Substitutions in a minibinder against a Streptomyces SMI1/KNR4 family protein

The target is an SMI1/KNR4 family protein, or possibly one domain of it, from an unclassified Streptomyces.

Target sequence: MEVELSYIDGYKRALGLGASKGFVRLEVNGMSSAEIQEVELDQGVCLPRAYREFLEICGSSRGGVLGSEDVYYPDLIGIKDAAYEILRDGGDEISLDGYVVFFMHQGYIFYCAKADSVDPSVFGYSSMEGGELIPQGVTLSEFIAQMIAHGL

Starting binder, 71 residues: GLSEEELVRLVEEEAEKARREGTFAAVFRLANEILLNYPLSPEVRAYLEEILAIMYERSKPHRIEKARARR

The site spans helices, strands and loops. The binder's third helix initially faces acidic target residues, including Glu38, Asp42, Asp70, Asp75 and Asp81, while its second helix lies near target Tyr108 and Met128. All structures and changes in binding are computed, not measured. Each trial makes substitutions in the running best, which begins as the starting binder.

Trial 1. Ala53 goes to Asp and Arg70 to Tyr. Ala53 has no steady contact, while Arg70 forms salt bridges with target Asp42 and Asp81. The short version: likely worse binding. No reliable pose emerges. Tyrosine cannot replace those salt bridges, and extra negative charge may suit this acidic site poorly.

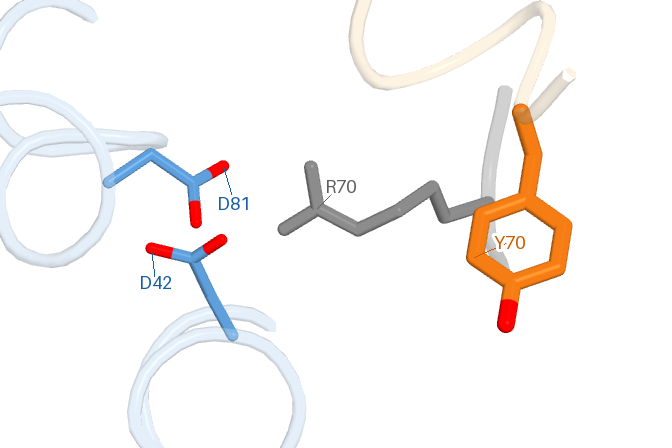
Arg70 to Tyr, overlaid on the earlier pose near Asp42 and Asp81, with the old side chain gray, the new one orange and target residues blue. The close-ups each come from a single predicted structure, whose polar contacts are dashed; the text goes by what most predictions agree on, which may be fewer bonds.

Trial 2. Lys60 goes to Arg and Arg68 to Lys. Lys60 pairs with target Asp70 and Asp75, while Arg68 pairs with Glu38 and hydrogen bonds to Tyr73. Applied to the running best, the exchange is predicted to disfavor binding. The model cannot place the variant confidently. Charge is conserved, so reach or hydrogen-bond geometry may matter at one or both positions.

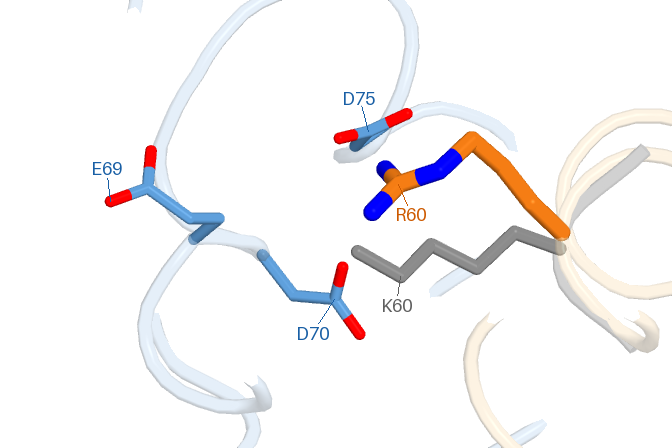
Lys60 to Arg, overlaid on the earlier pose near target Glu69, Asp70 and Asp75.

Trial 3. Ala26 goes to Pro and Asn32 to Tyr, both in the second helix. Ala26 has no steady contact, and Asn32 only grazes target Tyr108, Ser127 and Met128. The variant is expected to far surpass the running best, and is carried forward. The pose shifts: Pro26 rests against target Asp89, and Tyr32 against Gln106 and Tyr108. Binder Thr23 and Ala25 now reach target Glu85, and Ala25 also meets Ile86. The aromatic ring probably fills space that asparagine leaves open, and proline may stiffen the start of the helix, though neither is tested alone.

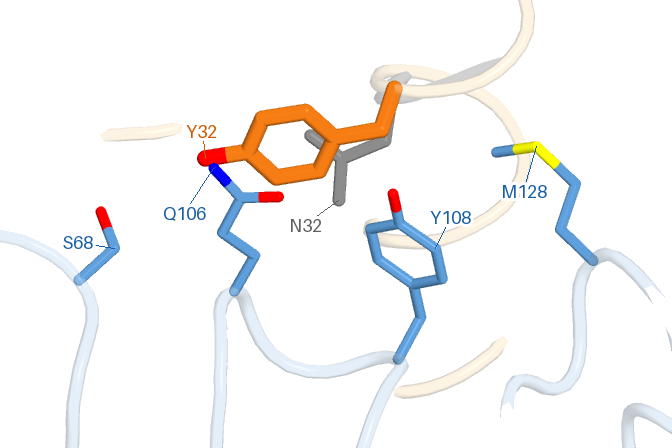
Asn32 to Tyr, with the old binder overlaid on the new pose, near target Ser68, Gln106, Tyr108 and Met128.

Trial 4. Ser3 goes to Thr, Leu36 to Gln and Met55 to Leu. Only Leu36 has a steady contact, with target Met128. The variant is predicted to gain affinity and becomes the running best. Gln36 hydrogen bonds to target Tyr108, while Thr3 and Leu55 stay out of the interface. Binder Lys60 loses its salt bridge to Asp70. An amide suits a tyrosine hydroxyl and may explain the gain, but the other two substitutions could contribute indirectly.

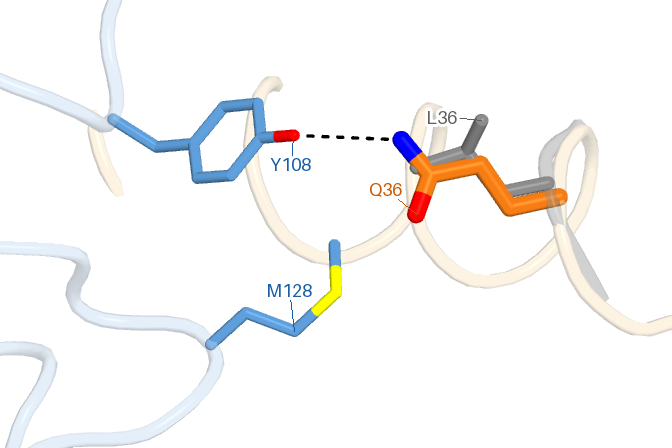
Leu36 to Gln, near target Tyr108 and Met128.

Trial 5. Ala25 goes to Ser and Arg29 to Ala. Ala25 sits against target Glu85 and Ile86. In the current pose, Arg29 forms a salt bridge with Asp89 and lies along Tyr108, Ser127 and Met128. The modelled binder plausibly binds much worse. Ser25 hydrogen bonds to target Arg88, but Ala29 only brushes Asp89, and binder Thr23, Pro26 and Phe28 lose contacts. Gains at binder positions 32, 36 and 56 apparently cannot make up for these losses.

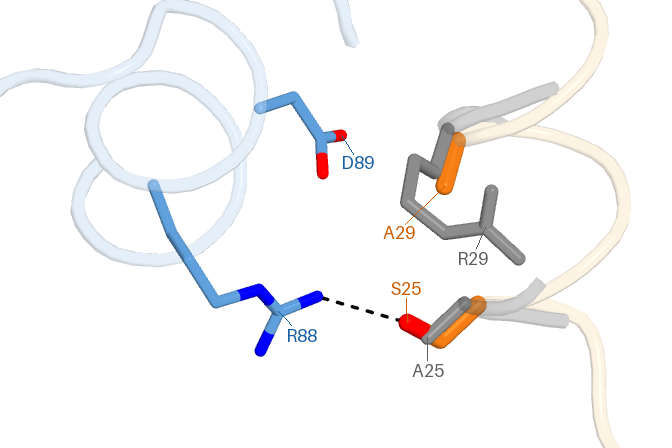
Ala25 to Ser and Arg29 to Ala, with the old binder overlaid on the new pose, near target Arg88 and Asp89.

Trial 6. Ala25 goes to Gly, Pro26 to Ser and Phe28 to Arg. The old residues cover target Glu85 and Ile86, Asp89, and Gly107, respectively. Predicted binding weakens sharply. Arg28 forms salt bridges with target Glu85 and Asp89, but Gly25 hardly reaches the target and Ser26 has no steady partner. Binder Arg29 also leaves Tyr108 and Ser127. Close fit and helix rigidity may be worth more here than added charge pairs.

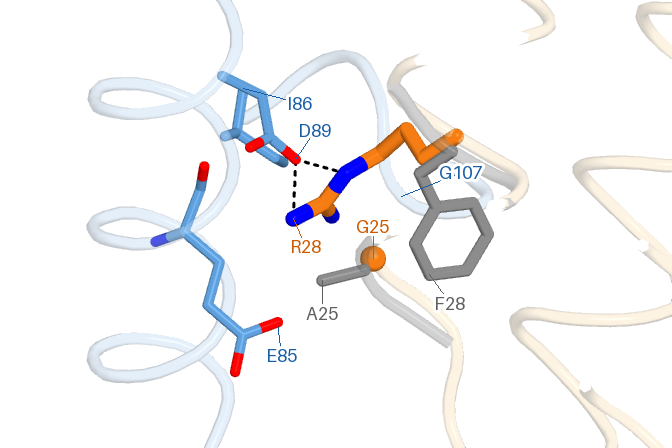
Phe28 to Arg and Ala25 to Gly, with the old binder overlaid on the new pose, near target Glu85, Ile86, Asp89 and Gly107.

Trial 7. Arg29 goes to Gly and Glu33 to Ile. Both touch target Met128, and Arg29 also holds Asp89. The short version: likely much worse binding. The placement is uncertain. Glycine removes the arginine's charge and contact surface and may loosen the helix, while the effect of Ile33 cannot be separated.

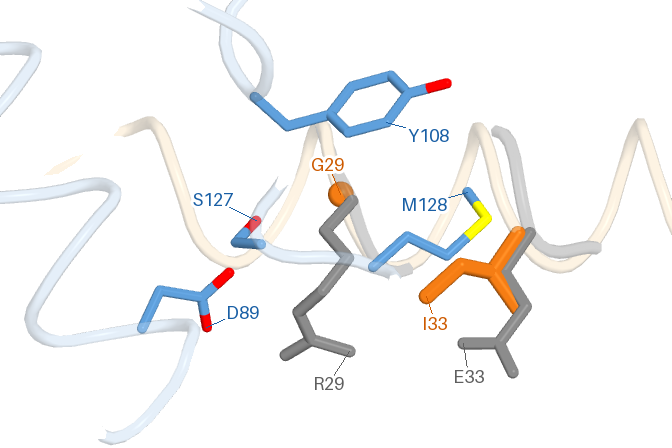
Arg29 to Gly and Glu33 to Ile, overlaid on the earlier pose near target Asp89, Tyr108, Ser127 and Met128.

Trial 8. Tyr32 goes to Lys, Arg63 to Thr and Ile64 to Ala. Tyr32 lies against target Gln106 and Tyr108, and Ile64 against Pro74 and Ile77. Arg63 pairs with Asp70, hydrogen bonds to the Asp75 backbone and touches Gly78 and Ile79. These substitutions are predicted to strongly disfavor binding. No dependable pose is found, perhaps because both helices give up well-fitted side chains at once.

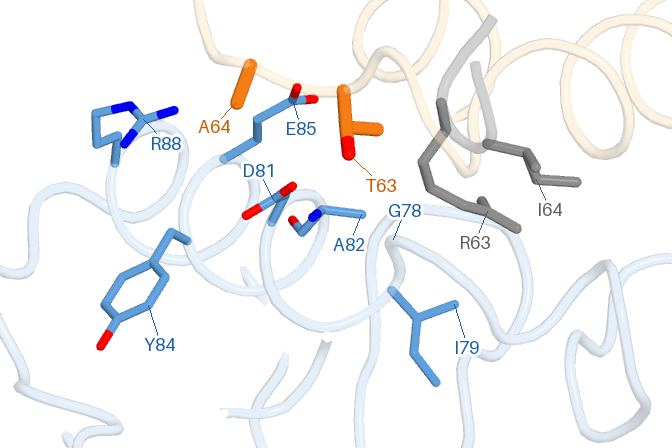
Arg63 to Thr and Ile64 to Ala, overlaid on the earlier pose near target Gly78, Ile79, Asp81 and Ala82.

Trial 9. Glu33 goes to Tyr and Arg63 to Leu. Glu33 touches target Met128, and Arg63 links Asp70 with the Asp75 backbone. The variant is expected to fall far short of the running best. Its pose is unresolved. Like threonine, leucine lacks the charge and reach for that link, a likely cost, although Tyr33 may share responsibility.

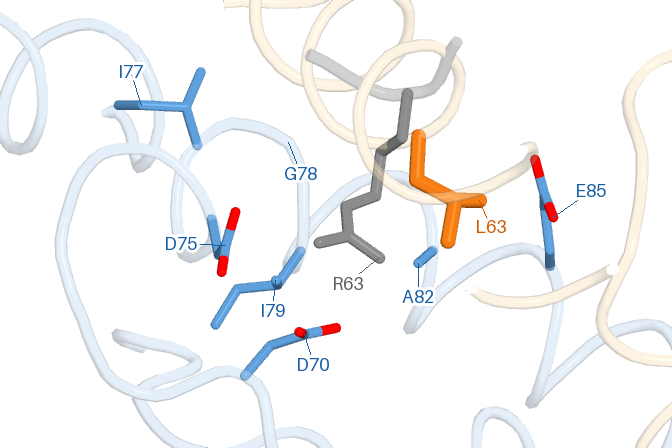
Arg63 to Leu, overlaid on the earlier pose near target Asp70, Asp75, Gly78 and Ile79.

Trial 10. Arg29 goes to Thr and Ala67 to Gln. Arg29 spans target Asp89 to Met128, while Ala67 lightly touches Asp42, Ile77, Gly78 and Asp81. The variant is predicted to lose much affinity. It has no trustworthy placement. Threonine is short and uncharged, and glutamine may crowd the space around position 67.

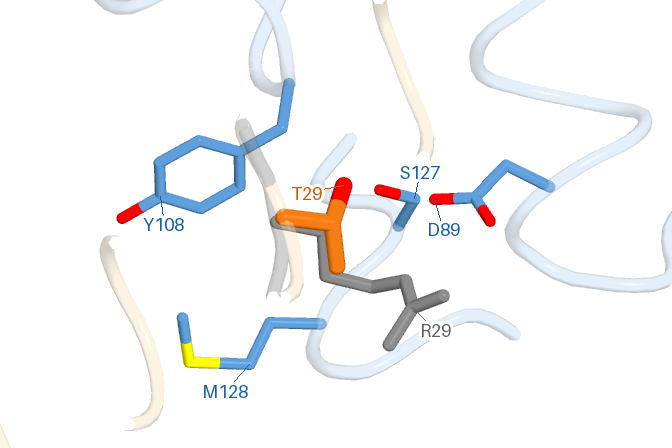
Arg29 to Thr, overlaid on the earlier pose near target Asp89, Tyr108, Ser127 and Met128.

Trial 11. Arg29 goes to Gln, Glu33 to Arg and Arg68 to Val. The two original arginines pair with target Asp89 and Glu38, respectively, and Glu33 touches Met128. The modelled binder plausibly binds far worse. No clear pose emerges. Neither Gln29 nor Val68 can form a salt bridge, and a new arginine at 33 appears not to compensate.

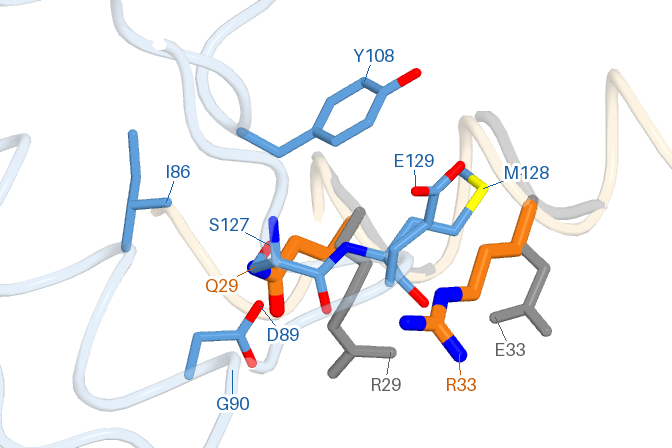
Arg29 to Gln and Glu33 to Arg, overlaid on the earlier pose near target Asp89, Tyr108, Met128 and Glu129.

Trial 12. Tyr32 goes to Ile and Lys60 to Arg. Tyr32 meets target Gln106 and Tyr108, and Lys60 pairs with Asp75. Computed binding weakens greatly, and the pose is uncertain. Isoleucine lacks the broad, flat face of tyrosine. Arg60 also appears in trial 2, but is never isolated, so its share remains unclear.

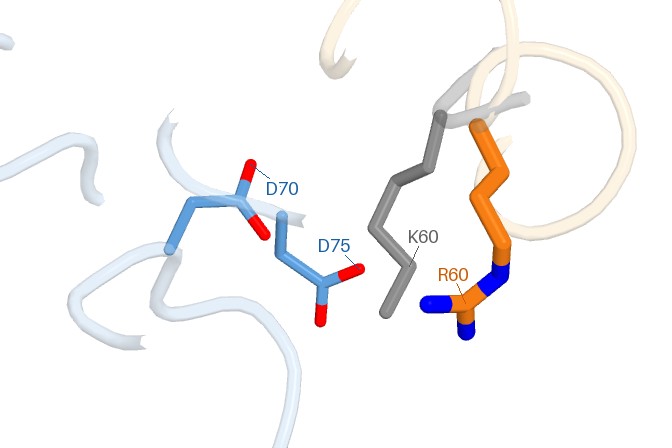
Lys60 to Arg, overlaid on the earlier pose near target Asp70 and Asp75.

Trial 13. Phe28 goes to Leu, Arg29 to Leu and Arg71 to Lys. Phe28 covers target Gly107, and Arg29 holds Asp89. The terminal Arg71 pairs with Glu38 and Asp42 and touches Leu41. The short version: likely far worse binding. The model settles on no firm pose. Leu29 offers nonpolar surface but no positive charge, a lack common to every replacement tried there, though each comes with other substitutions.

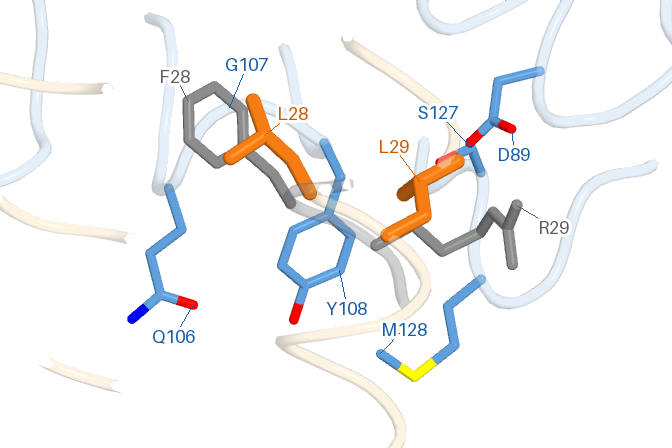
Arg29 to Leu and Phe28 to Leu, overlaid on the earlier pose near target Asp89, Gly107, Tyr108 and Met128.

Trial 14. Phe28 goes to Tyr and Gln36 to Glu. Phe28 lies on target Gly107, and Gln36 hydrogen bonds to Tyr108. Applied to the running best, the pair is predicted to disfavor binding. Both contacts persist, and binder Phe24 gains a backbone hydrogen bond to Glu85, so the contacts do not explain the decline. Burying a hydroxyl or bringing negative charge to an acidic target may be costly.

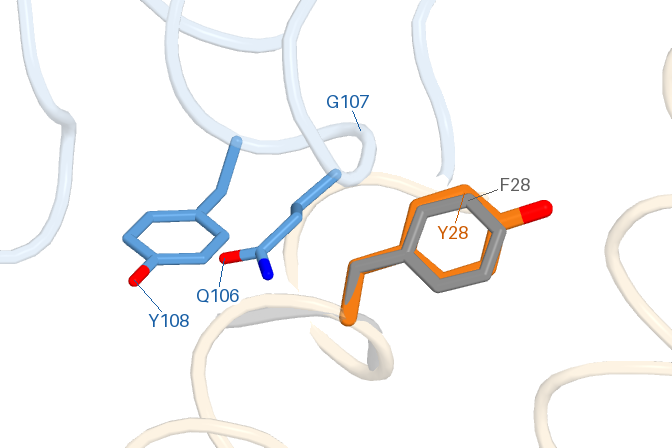
Phe28 to Tyr, near target Gln106, Gly107 and Tyr108.

Trial 15. Pro26 goes to Leu and Phe28 to Tyr. They rest against target Asp89 and Gly107, respectively. The variant is expected to fall well below the running best by a large margin. It cannot be placed reliably. Tyr28 is compatible with a bound pose in trial 14, which suggests that replacing the compact, rigid proline adds a cost.

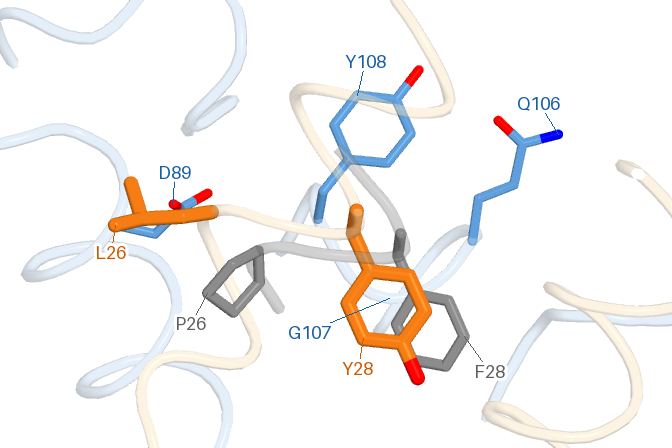
Phe28 to Tyr and Pro26 to Leu, overlaid on the earlier pose near target Asp89, Gln106, Gly107 and Tyr108.

Trial 16. Tyr56 goes to Met and Pro61 to Lys, both in the third helix. Tyr56 touches target Ser68, Asp70 and Gln106, hydrogen bonding to the Ser68 backbone and to Asp70. Pro61 has no steady contact. The variant is predicted to gain affinity and is carried forward. Met56 keeps only Gln106, and Lys61 has no steady partner. Binder Tyr32 now hydrogen bonds to Ser68, Phe24 makes a backbone hydrogen bond to Glu85, and Ala25 reaches Asp89, while Arg63 leaves Ile79. Flexible methionine may let the second helix settle closer. Replacing a mid-helix proline with lysine may also steady the third helix and add favorable charge.

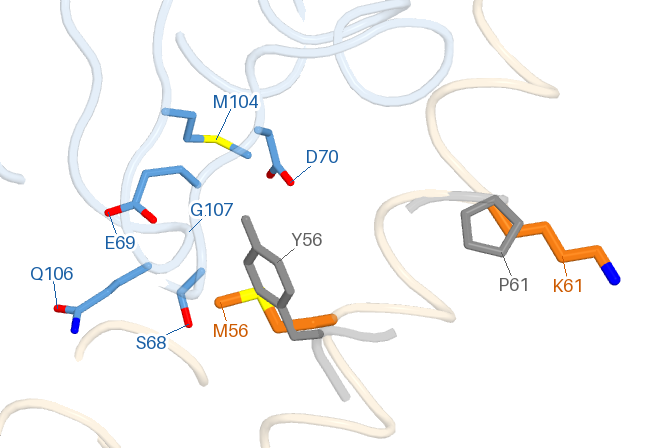
Tyr56 to Met and Pro61 to Lys, near target Ser68, Asp70, Met104 and Gln106.

The overall best is the trial 16 design, which carries Thr3, Pro26, Tyr32, Gln36, Leu55, Met56 and Lys61. It is predicted to bind far better than the starting binder, with a confidently modelled interface.

Final binder: GLTEEELVRLVEEEAEKARREGTFAPVFRLAYEILQNYPLSPEVRAYLEEILAILMERSKKHRIEKARARR

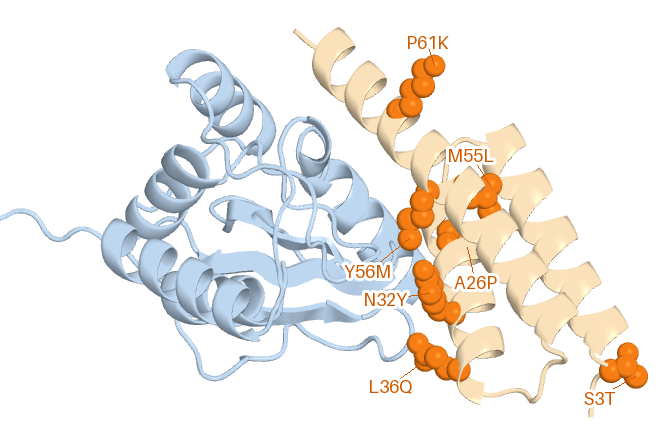
The whole final complex, with the target pale blue, the binder pale orange and side chains that differ from the start as orange spheres.

For this target, the predictions favor long, positive side chains facing the acidic residues. Binder Arg29 pairs with target Asp89, Lys60 with Asp75, Arg63 with Asp70, Arg68 and Arg71 with Glu38, and Arg70 with Asp42 and Asp81. They also favor a close fit along the second helix: compact Ala25 and Pro26 against target Glu85, Ile86 and Asp89, Phe28 over Gly107, and aromatic Tyr32 and neutral, polar Gln36 at Tyr108. On the third helix, flexible Met56 suits target Gln106 and nonpolar Ile64 suits Pro74 and Ile77, with lysine accompanying the gain at position 61.

The predictions argue against uncharged replacements for Arg29 or Arg63, losing Pro26 or the ring at 32, adding acidic residues, and assuming that lysine and arginine are interchangeable. Because substitutions are always tested in groups, each single-position preference remains an inference.